The target was the divalent-cation tolerance protein CutA from a Myxococcales bacterium.

Target sequence: MRIILSTHPTENAHSFAEQLVNEGLAGCIQVQERATSIYRWQGATHREVESLLTIKTPTEMVSKLRTRFLELHPYEVPEFLPLSVDETLANQTYLDWLRGLDSNTG

Starting antibody Fv, numbered sequentially along each chain: VH: EVQLVESGGGLVQPGGSLRLSCAASGYTLNIGRVNWVRQAPGKGLEWVGWILVDLDFATYAADFKRRFTFSLDTSKSTAYLQMNSLRAEDTAVYYCAKRTNEIKSSHQYFDVWGQGTLVTVSS VL: DIQMTQSPSSLSASVGDRVTITCSASQDIYGNLNWYQQKPGKAPKVLIYFADKLESGVPSRFSGSGSGTDFTLTISSLQPEDFATYYCQQAFNGLYTFGQGTKVEIK

All structures and effects on binding described here came from modeling, and none was tested experimentally.

The first candidate carried heavy G32S+R33N in CDR-H1. G32 had grazed target E76, while R33 hydrogen-bonded to the backbone of target H73 and Y75. The pair was predicted to destabilize the complex severely. No reliable binding geometry emerged. Shortening the arginine may have removed an anchor on this target loop, although the glycine replacement could also have been responsible.

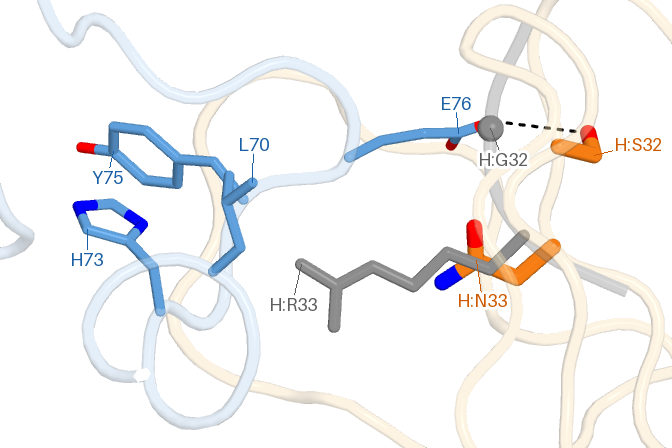
Heavy G32S+R33N near target L70, H73, Y75 and E76, with old side chains in gray, new ones in orange and target residues in blue. Only one of the repeated predictions is pictured each time, with dashes for its possible hydrogen bonds; a bond that most other predictions lack is treated as absent in the text.

Heavy R33Y+S106Y replaced the same arginine together with a CDR-H3 serine that rested against target P9. This candidate scored far below the starting design and could not be placed confidently. Tyrosine lacks arginine's charge and multiple hydrogen-bond donors, so the two results together suggested a need for R33, though it was never changed alone.

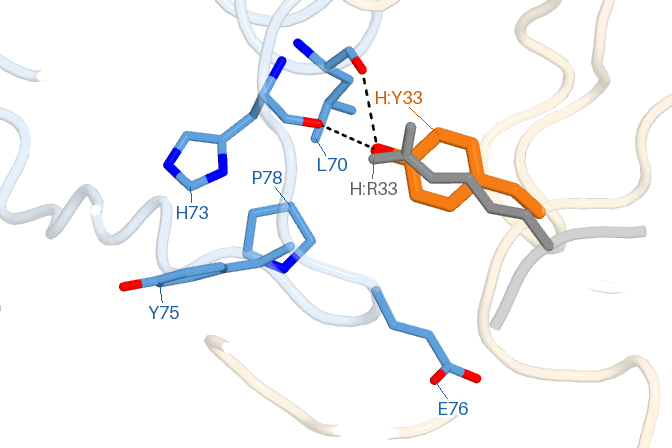
Heavy R33Y with target L70, H73, Y75, E76 and P78.

Heavy S106D changed only the serine beside target P9. It was predicted to be harmless but brought no advantage, and the starting design remained the current lead. Aspartate kept the P9 contact, heavy L52 gained packing on target L70, and heavy R33 lost its bond to the target Y75 backbone. The position appeared to tolerate a small acidic residue.

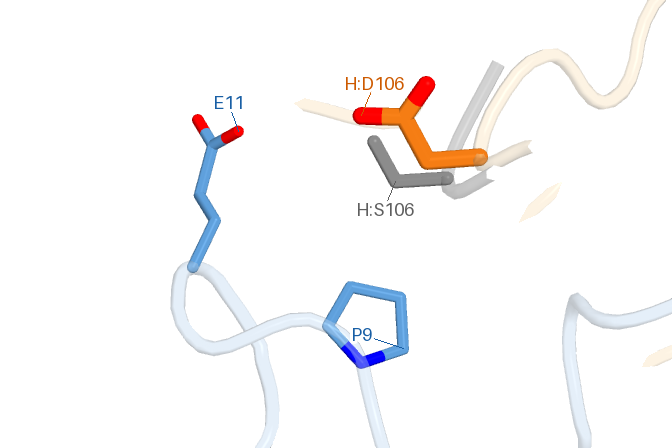
Heavy S106D beside target P9 and E11.

Heavy F57R+S106M combined another substitution next to target P9 with one in CDR-H2, where F57 lay across target helix residues T67, L70 and E71. The candidate scored level with the current lead and was not kept. R57 touched only T67, whereas M106 reached both P9 and E11 of the target. Reduced helix packing may have been offset by the methionine and by new contacts from heavy N101 and light F50.

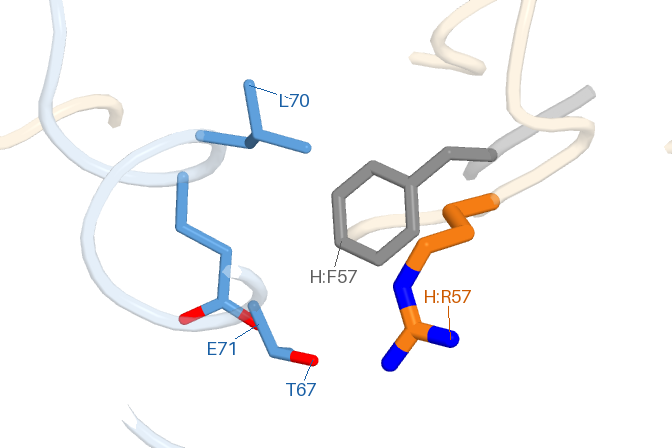
Heavy F57R facing target T67, L70 and E71.

Heavy N101D altered a CDR-H3 residue that only brushed target W41 and Q42. Predicted stability was essentially unchanged, so the current lead stayed. Aspartate formed a hydrogen bond to Q42, but such a bond may do little more than replace one to water.

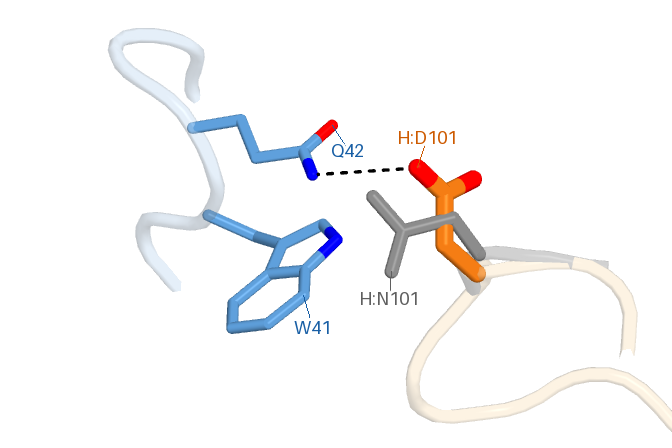
Heavy N101D near target W41 and Q42.

Heavy N101F+S106D revisited the asparagine near target W41 and the serine on target P9. The combination was predicted to stabilize the complex and became the current lead. F101 packed against target W41, E76 and V77, while heavy I31 lost its W41 contact. D106 stayed on P9, close to the like charge of target E11. Because S106D alone had been neutral, the gain probably came from the phenyl ring, which could cover nonpolar surface that asparagine and aspartate could not.

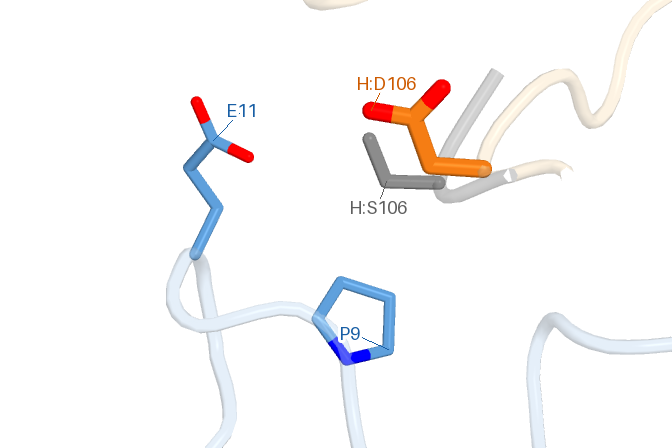
Heavy S106D, one of the two mutations, with target P9 and E11.

In heavy I103P, proline replaced a CDR-H3 isoleucine that contacted target Y39, W41 and V77. This candidate scored above the current lead and took its place. P103 retained both aromatic contacts and added a backbone hydrogen bond to Y39. Elsewhere, heavy R33 exchanged its bond to target H73 for a salt bridge with target E76, heavy L52 met target L70, and heavy F101 lost contact with target W41. Proline may have held the loop in a shape suited to the target strand.

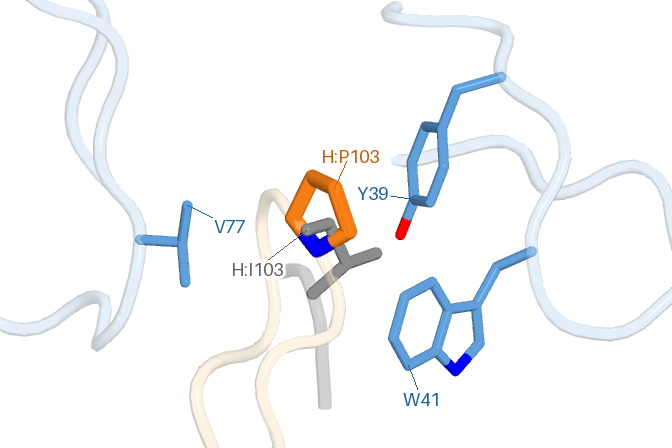
Heavy I103P against target Y39, W41 and V77.

Light N32S shortened a CDR-L1 residue that by then made only marginal contact with target N12. The mutation was predicted to be harmful and was dropped. Serine did hydrogen-bond to N12, but heavy F57 lost its packing on target E71 and heavy E102 its bond to target H46. A shift in the whole binder may have cost more than the local bond returned.

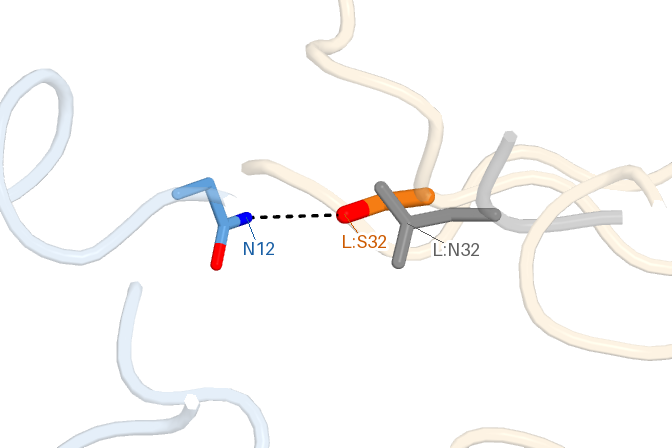
Light N32S next to target N12.

Heavy I31K put a charge in CDR-H1, where the isoleucine just reached target V77. It scored below the current lead. Lysine found no lasting partner on the target. So small a change in contacts did not explain the decline well, and the isoleucine may instead have supported the neighboring loops.

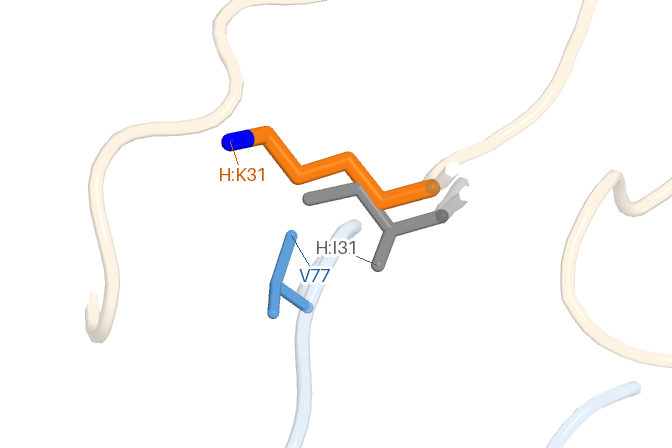
Heavy I31K near target V77.

Heavy L52I+F101R changed the leucine packed on target L70 and the phenylalanine packed on target E76 and V77. A large destabilization was predicted, with no dependable model of the complex. Arginine may have been a poor match for the nonpolar V77 surface, or the β-branched isoleucine may have distorted CDR-H2. The two effects could not be separated.

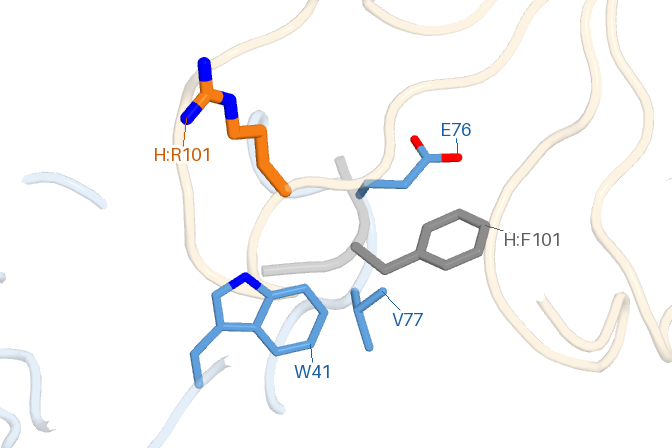
Heavy F101R laid onto the earlier design's pose, with target W41, E76 and V77.

The next candidate was heavy F57K + light G94P. F57 was then packed on target T67 and E71, and G94, in CDR-L3, skimmed E71. The pair was predicted to be helpful and was carried forward. K57 formed a salt bridge with E71, while P94 made no persistent target contact. Heavy D54 gained a salt bridge with target R66 and packing on target L70, and heavy L55 met target T67, although a few contacts elsewhere disappeared. Better charge pairing along the helix was a plausible cause, since the earlier arginine at heavy 57 had formed no such bridge. A conformational contribution from the proline remained possible.

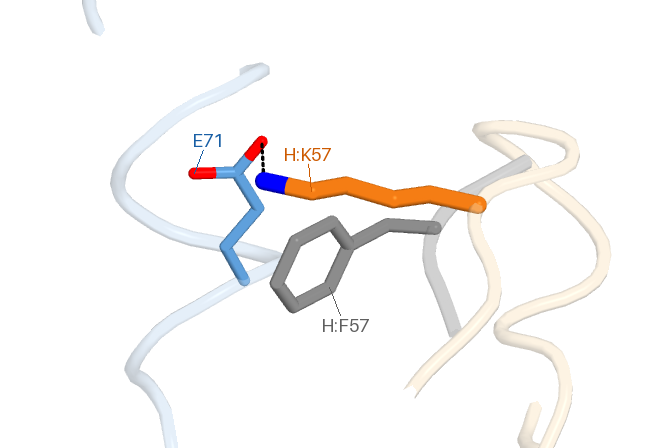
Heavy F57K with target E71, the old binder laid onto the new pose.

Heavy K104D reversed the charge of a deeply engaged CDR-H3 residue. The lysine hydrogen-bonded to target T7, packed on target S37, Y39, E48 and E50, and formed salt bridges with target E50 and E79. The mutation was predicted to destabilize the complex and was not retained. Aspartate kept much of the packing but lost the hydrogen bond and both bridges, and now faced E50 and E79 with a like charge. Repulsion in this acidic site was the likely reason.

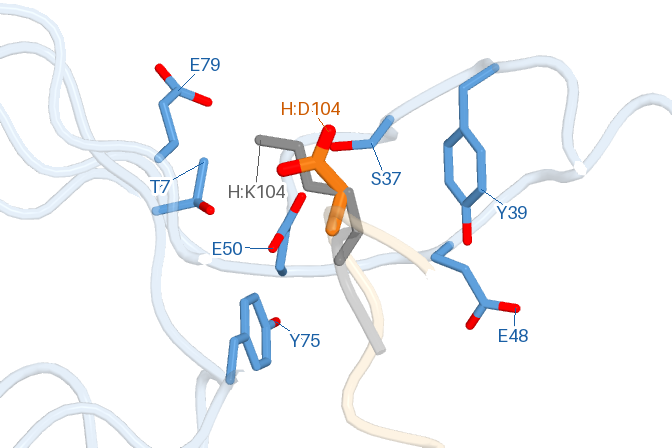
Heavy K104D among target T7, S37, Y39, E48, E50, Y75 and E79.

Heavy L55F+K104R enlarged both that lysine and the CDR-H2 leucine lying on target T67 and L70. The candidate fell far below the current lead, and its placement on the target was uncertain. Positive charge at heavy 104 was thus not sufficient to preserve the modeled complex. The broader guanidinium group may not have fitted the lysine's site, or phenylalanine may have crowded the helix.

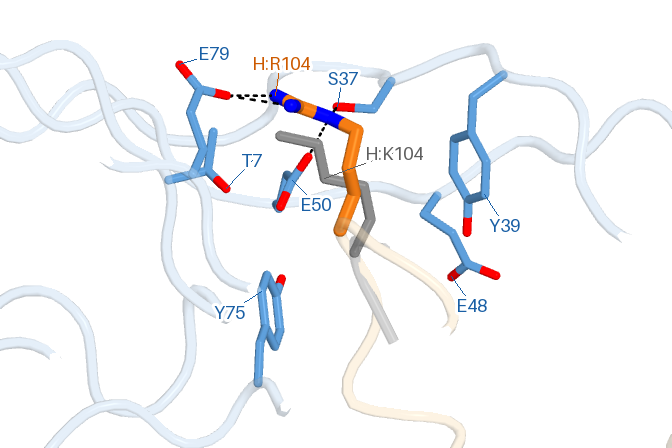
Heavy K104R with target T7, S37, Y39, E48, E50, Y75 and E79.

Heavy T100K+S105D changed two lightly engaged CDR-H3 residues, T100 bordering target W41 and E76, and S105 bordering target Y75. Together they were predicted to be very harmful, and no trustworthy pose was obtained. The sparse original contacts offered little explanation. The new charges may have disturbed the loop or, for aspartate, opposed the nearby target glutamates.

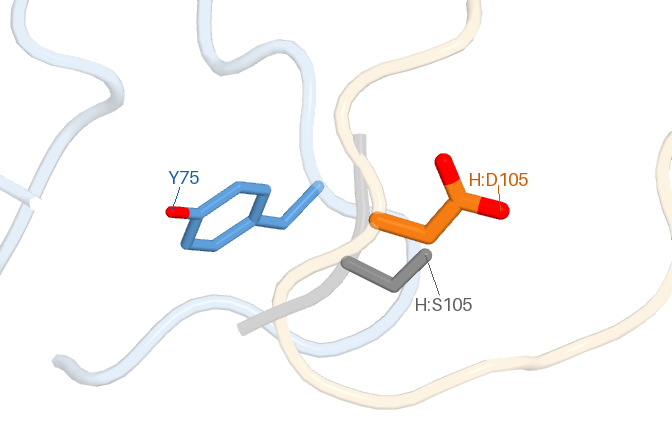
Heavy S105D beside target Y75.

Heavy T100W+Q108F introduced aromatic rings at the threonine near target W41 and E76 and at a glutamine that now only grazed target P74. This candidate scored far below the current lead. W100 packed on W41, and F108 on target P9, P74 and Y75. However, heavy D54, F101 and D106 lost their respective contacts with target L70, V77 and P9. The added bulk seemed to displace existing interactions.

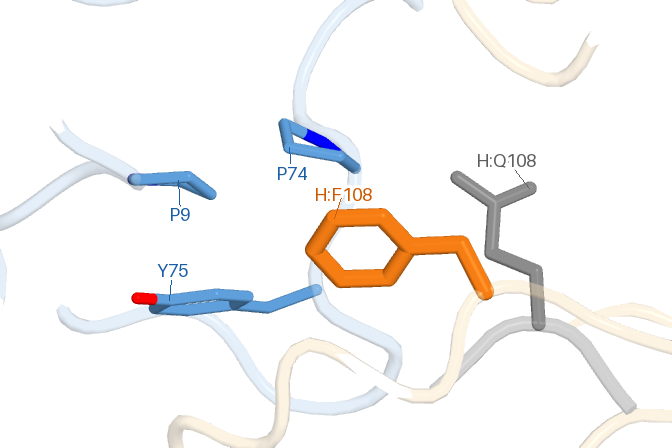
Heavy Q108F with target P9, P74 and Y75.

Heavy D54N+R99E affected two salt bridges. D54 paired with target R66 and packed on target L70, while R99, in CDR-H3, paired with target E76. The modeled complex was strongly destabilized and had no well-defined geometry. Neutralizing one bridge and placing an acid where it could repel E76 were both plausible causes.

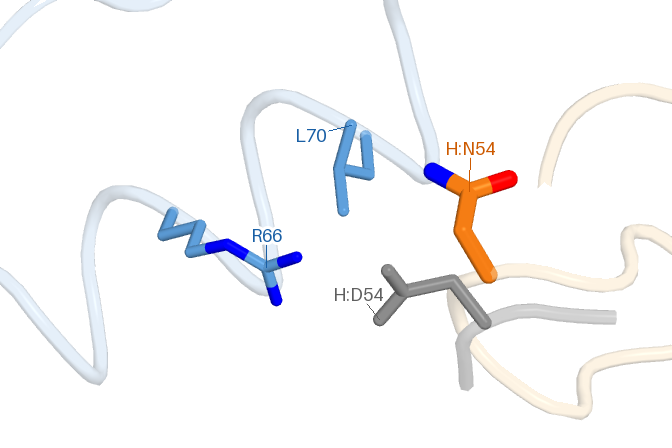
Heavy D54N laid onto the earlier design's pose, with target R66 and L70.

Heavy S105T + light Y30K replaced the serine at the edge of target Y75 and a CDR-L1 tyrosine in slight contact with target E11. The candidate scored above the current lead and succeeded it. K30 packed against E11 and formed a salt bridge with it, while T105 made only glancing contacts with target Y39, E48 and Y75. Heavy P103 also recovered packing on Y39 that had been lost when the previous lead was adopted. The new charge pair was the most evident explanation, but neither mutation was examined alone.

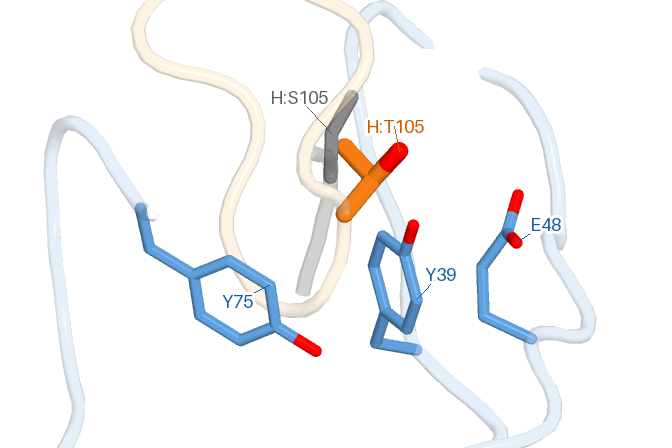
Heavy S105T near target Y39, E48 and Y75.

Heavy T100S+E102F trimmed the threonine beside target W41 and E76 and replaced a CDR-H3 glutamate. E102 hydrogen-bonded to target Y39 and H46 and packed on Y39 and W41, though it sat near the like charge of target E48. The pair was predicted to be highly harmful and was discarded. F102 packed on Y39, W41 and H46, but both hydrogen bonds vanished, as did the backbone bond from heavy P103 to Y39. S100 barely reached E76. The polar bonds probably mattered more than relieving the repulsion, although every candidate that altered T100 had fared badly, so that change may have shared the blame.

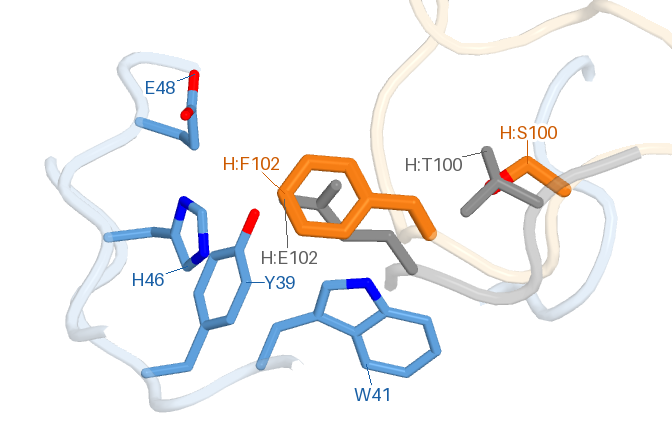
Heavy T100S+E102F with target Y39, W41, H46 and E48.

The best design overall carried heavy F57K+N101F+I103P+S105T+S106D and light Y30K+G94P. It scored far above the starting design, and its interface was modeled with confidence.

Final sequence: VH: EVQLVESGGGLVQPGGSLRLSCAASGYTLNIGRVNWVRQAPGKGLEWVGWILVDLDKATYAADFKRRFTFSLDTSKSTAYLQMNSLRAEDTAVYYCAKRTFEPKTDHQYFDVWGQGTLVTVSS VL: DIQMTQSPSSLSASVGDRVTITCSASQDIKGNLNWYQQKPGKAPKVLIYFADKLESGVPSRFSGSGSGTDFTLTISSLQPEDFATYYCQQAFNPLYTFGQGTKVEIK

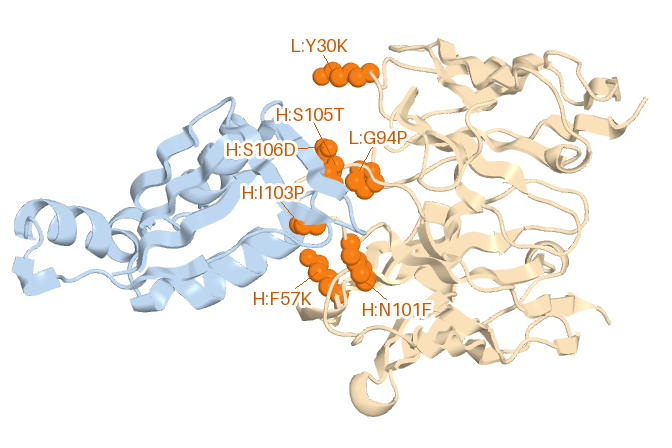
The whole final complex, with the target in pale blue, the binder in pale orange and side chains that differ from the start as orange spheres.

Taken together, the predictions favored a binder whose CDR-H3 matched the target's aromatic and acidic strand surface. Heavy 104 called for lysine, pairing with target E50 and E79 and bonding to T7. Proline at heavy 103 and a hydrogen-bonding glutamate at heavy 102 suited target Y39, W41 and H46, and phenylalanine at heavy 101 suited the surface of target E76 and V77. Arginines at heavy 33 and 99 engaged target E76 and the adjoining backbone.

On the target helix, the favored arrangement placed heavy L52 and L55 on L70, an acid at heavy 54 opposite R66, and lysine at heavy 57 opposite E71. Lysine at light 30 likewise complemented target E11, while heavy 106 was comparatively permissive.

The models argued against an acid at heavy 104, lysine at heavy 31 and serine at light 32. With less certainty, because the mutations came in pairs, they also disfavored replacing heavy R33, R99, T100 or E102, and adding bulk at heavy 55, 104 or 108. Extra packing or a new hydrogen bond was not predicted to help when it came at the expense of established interactions.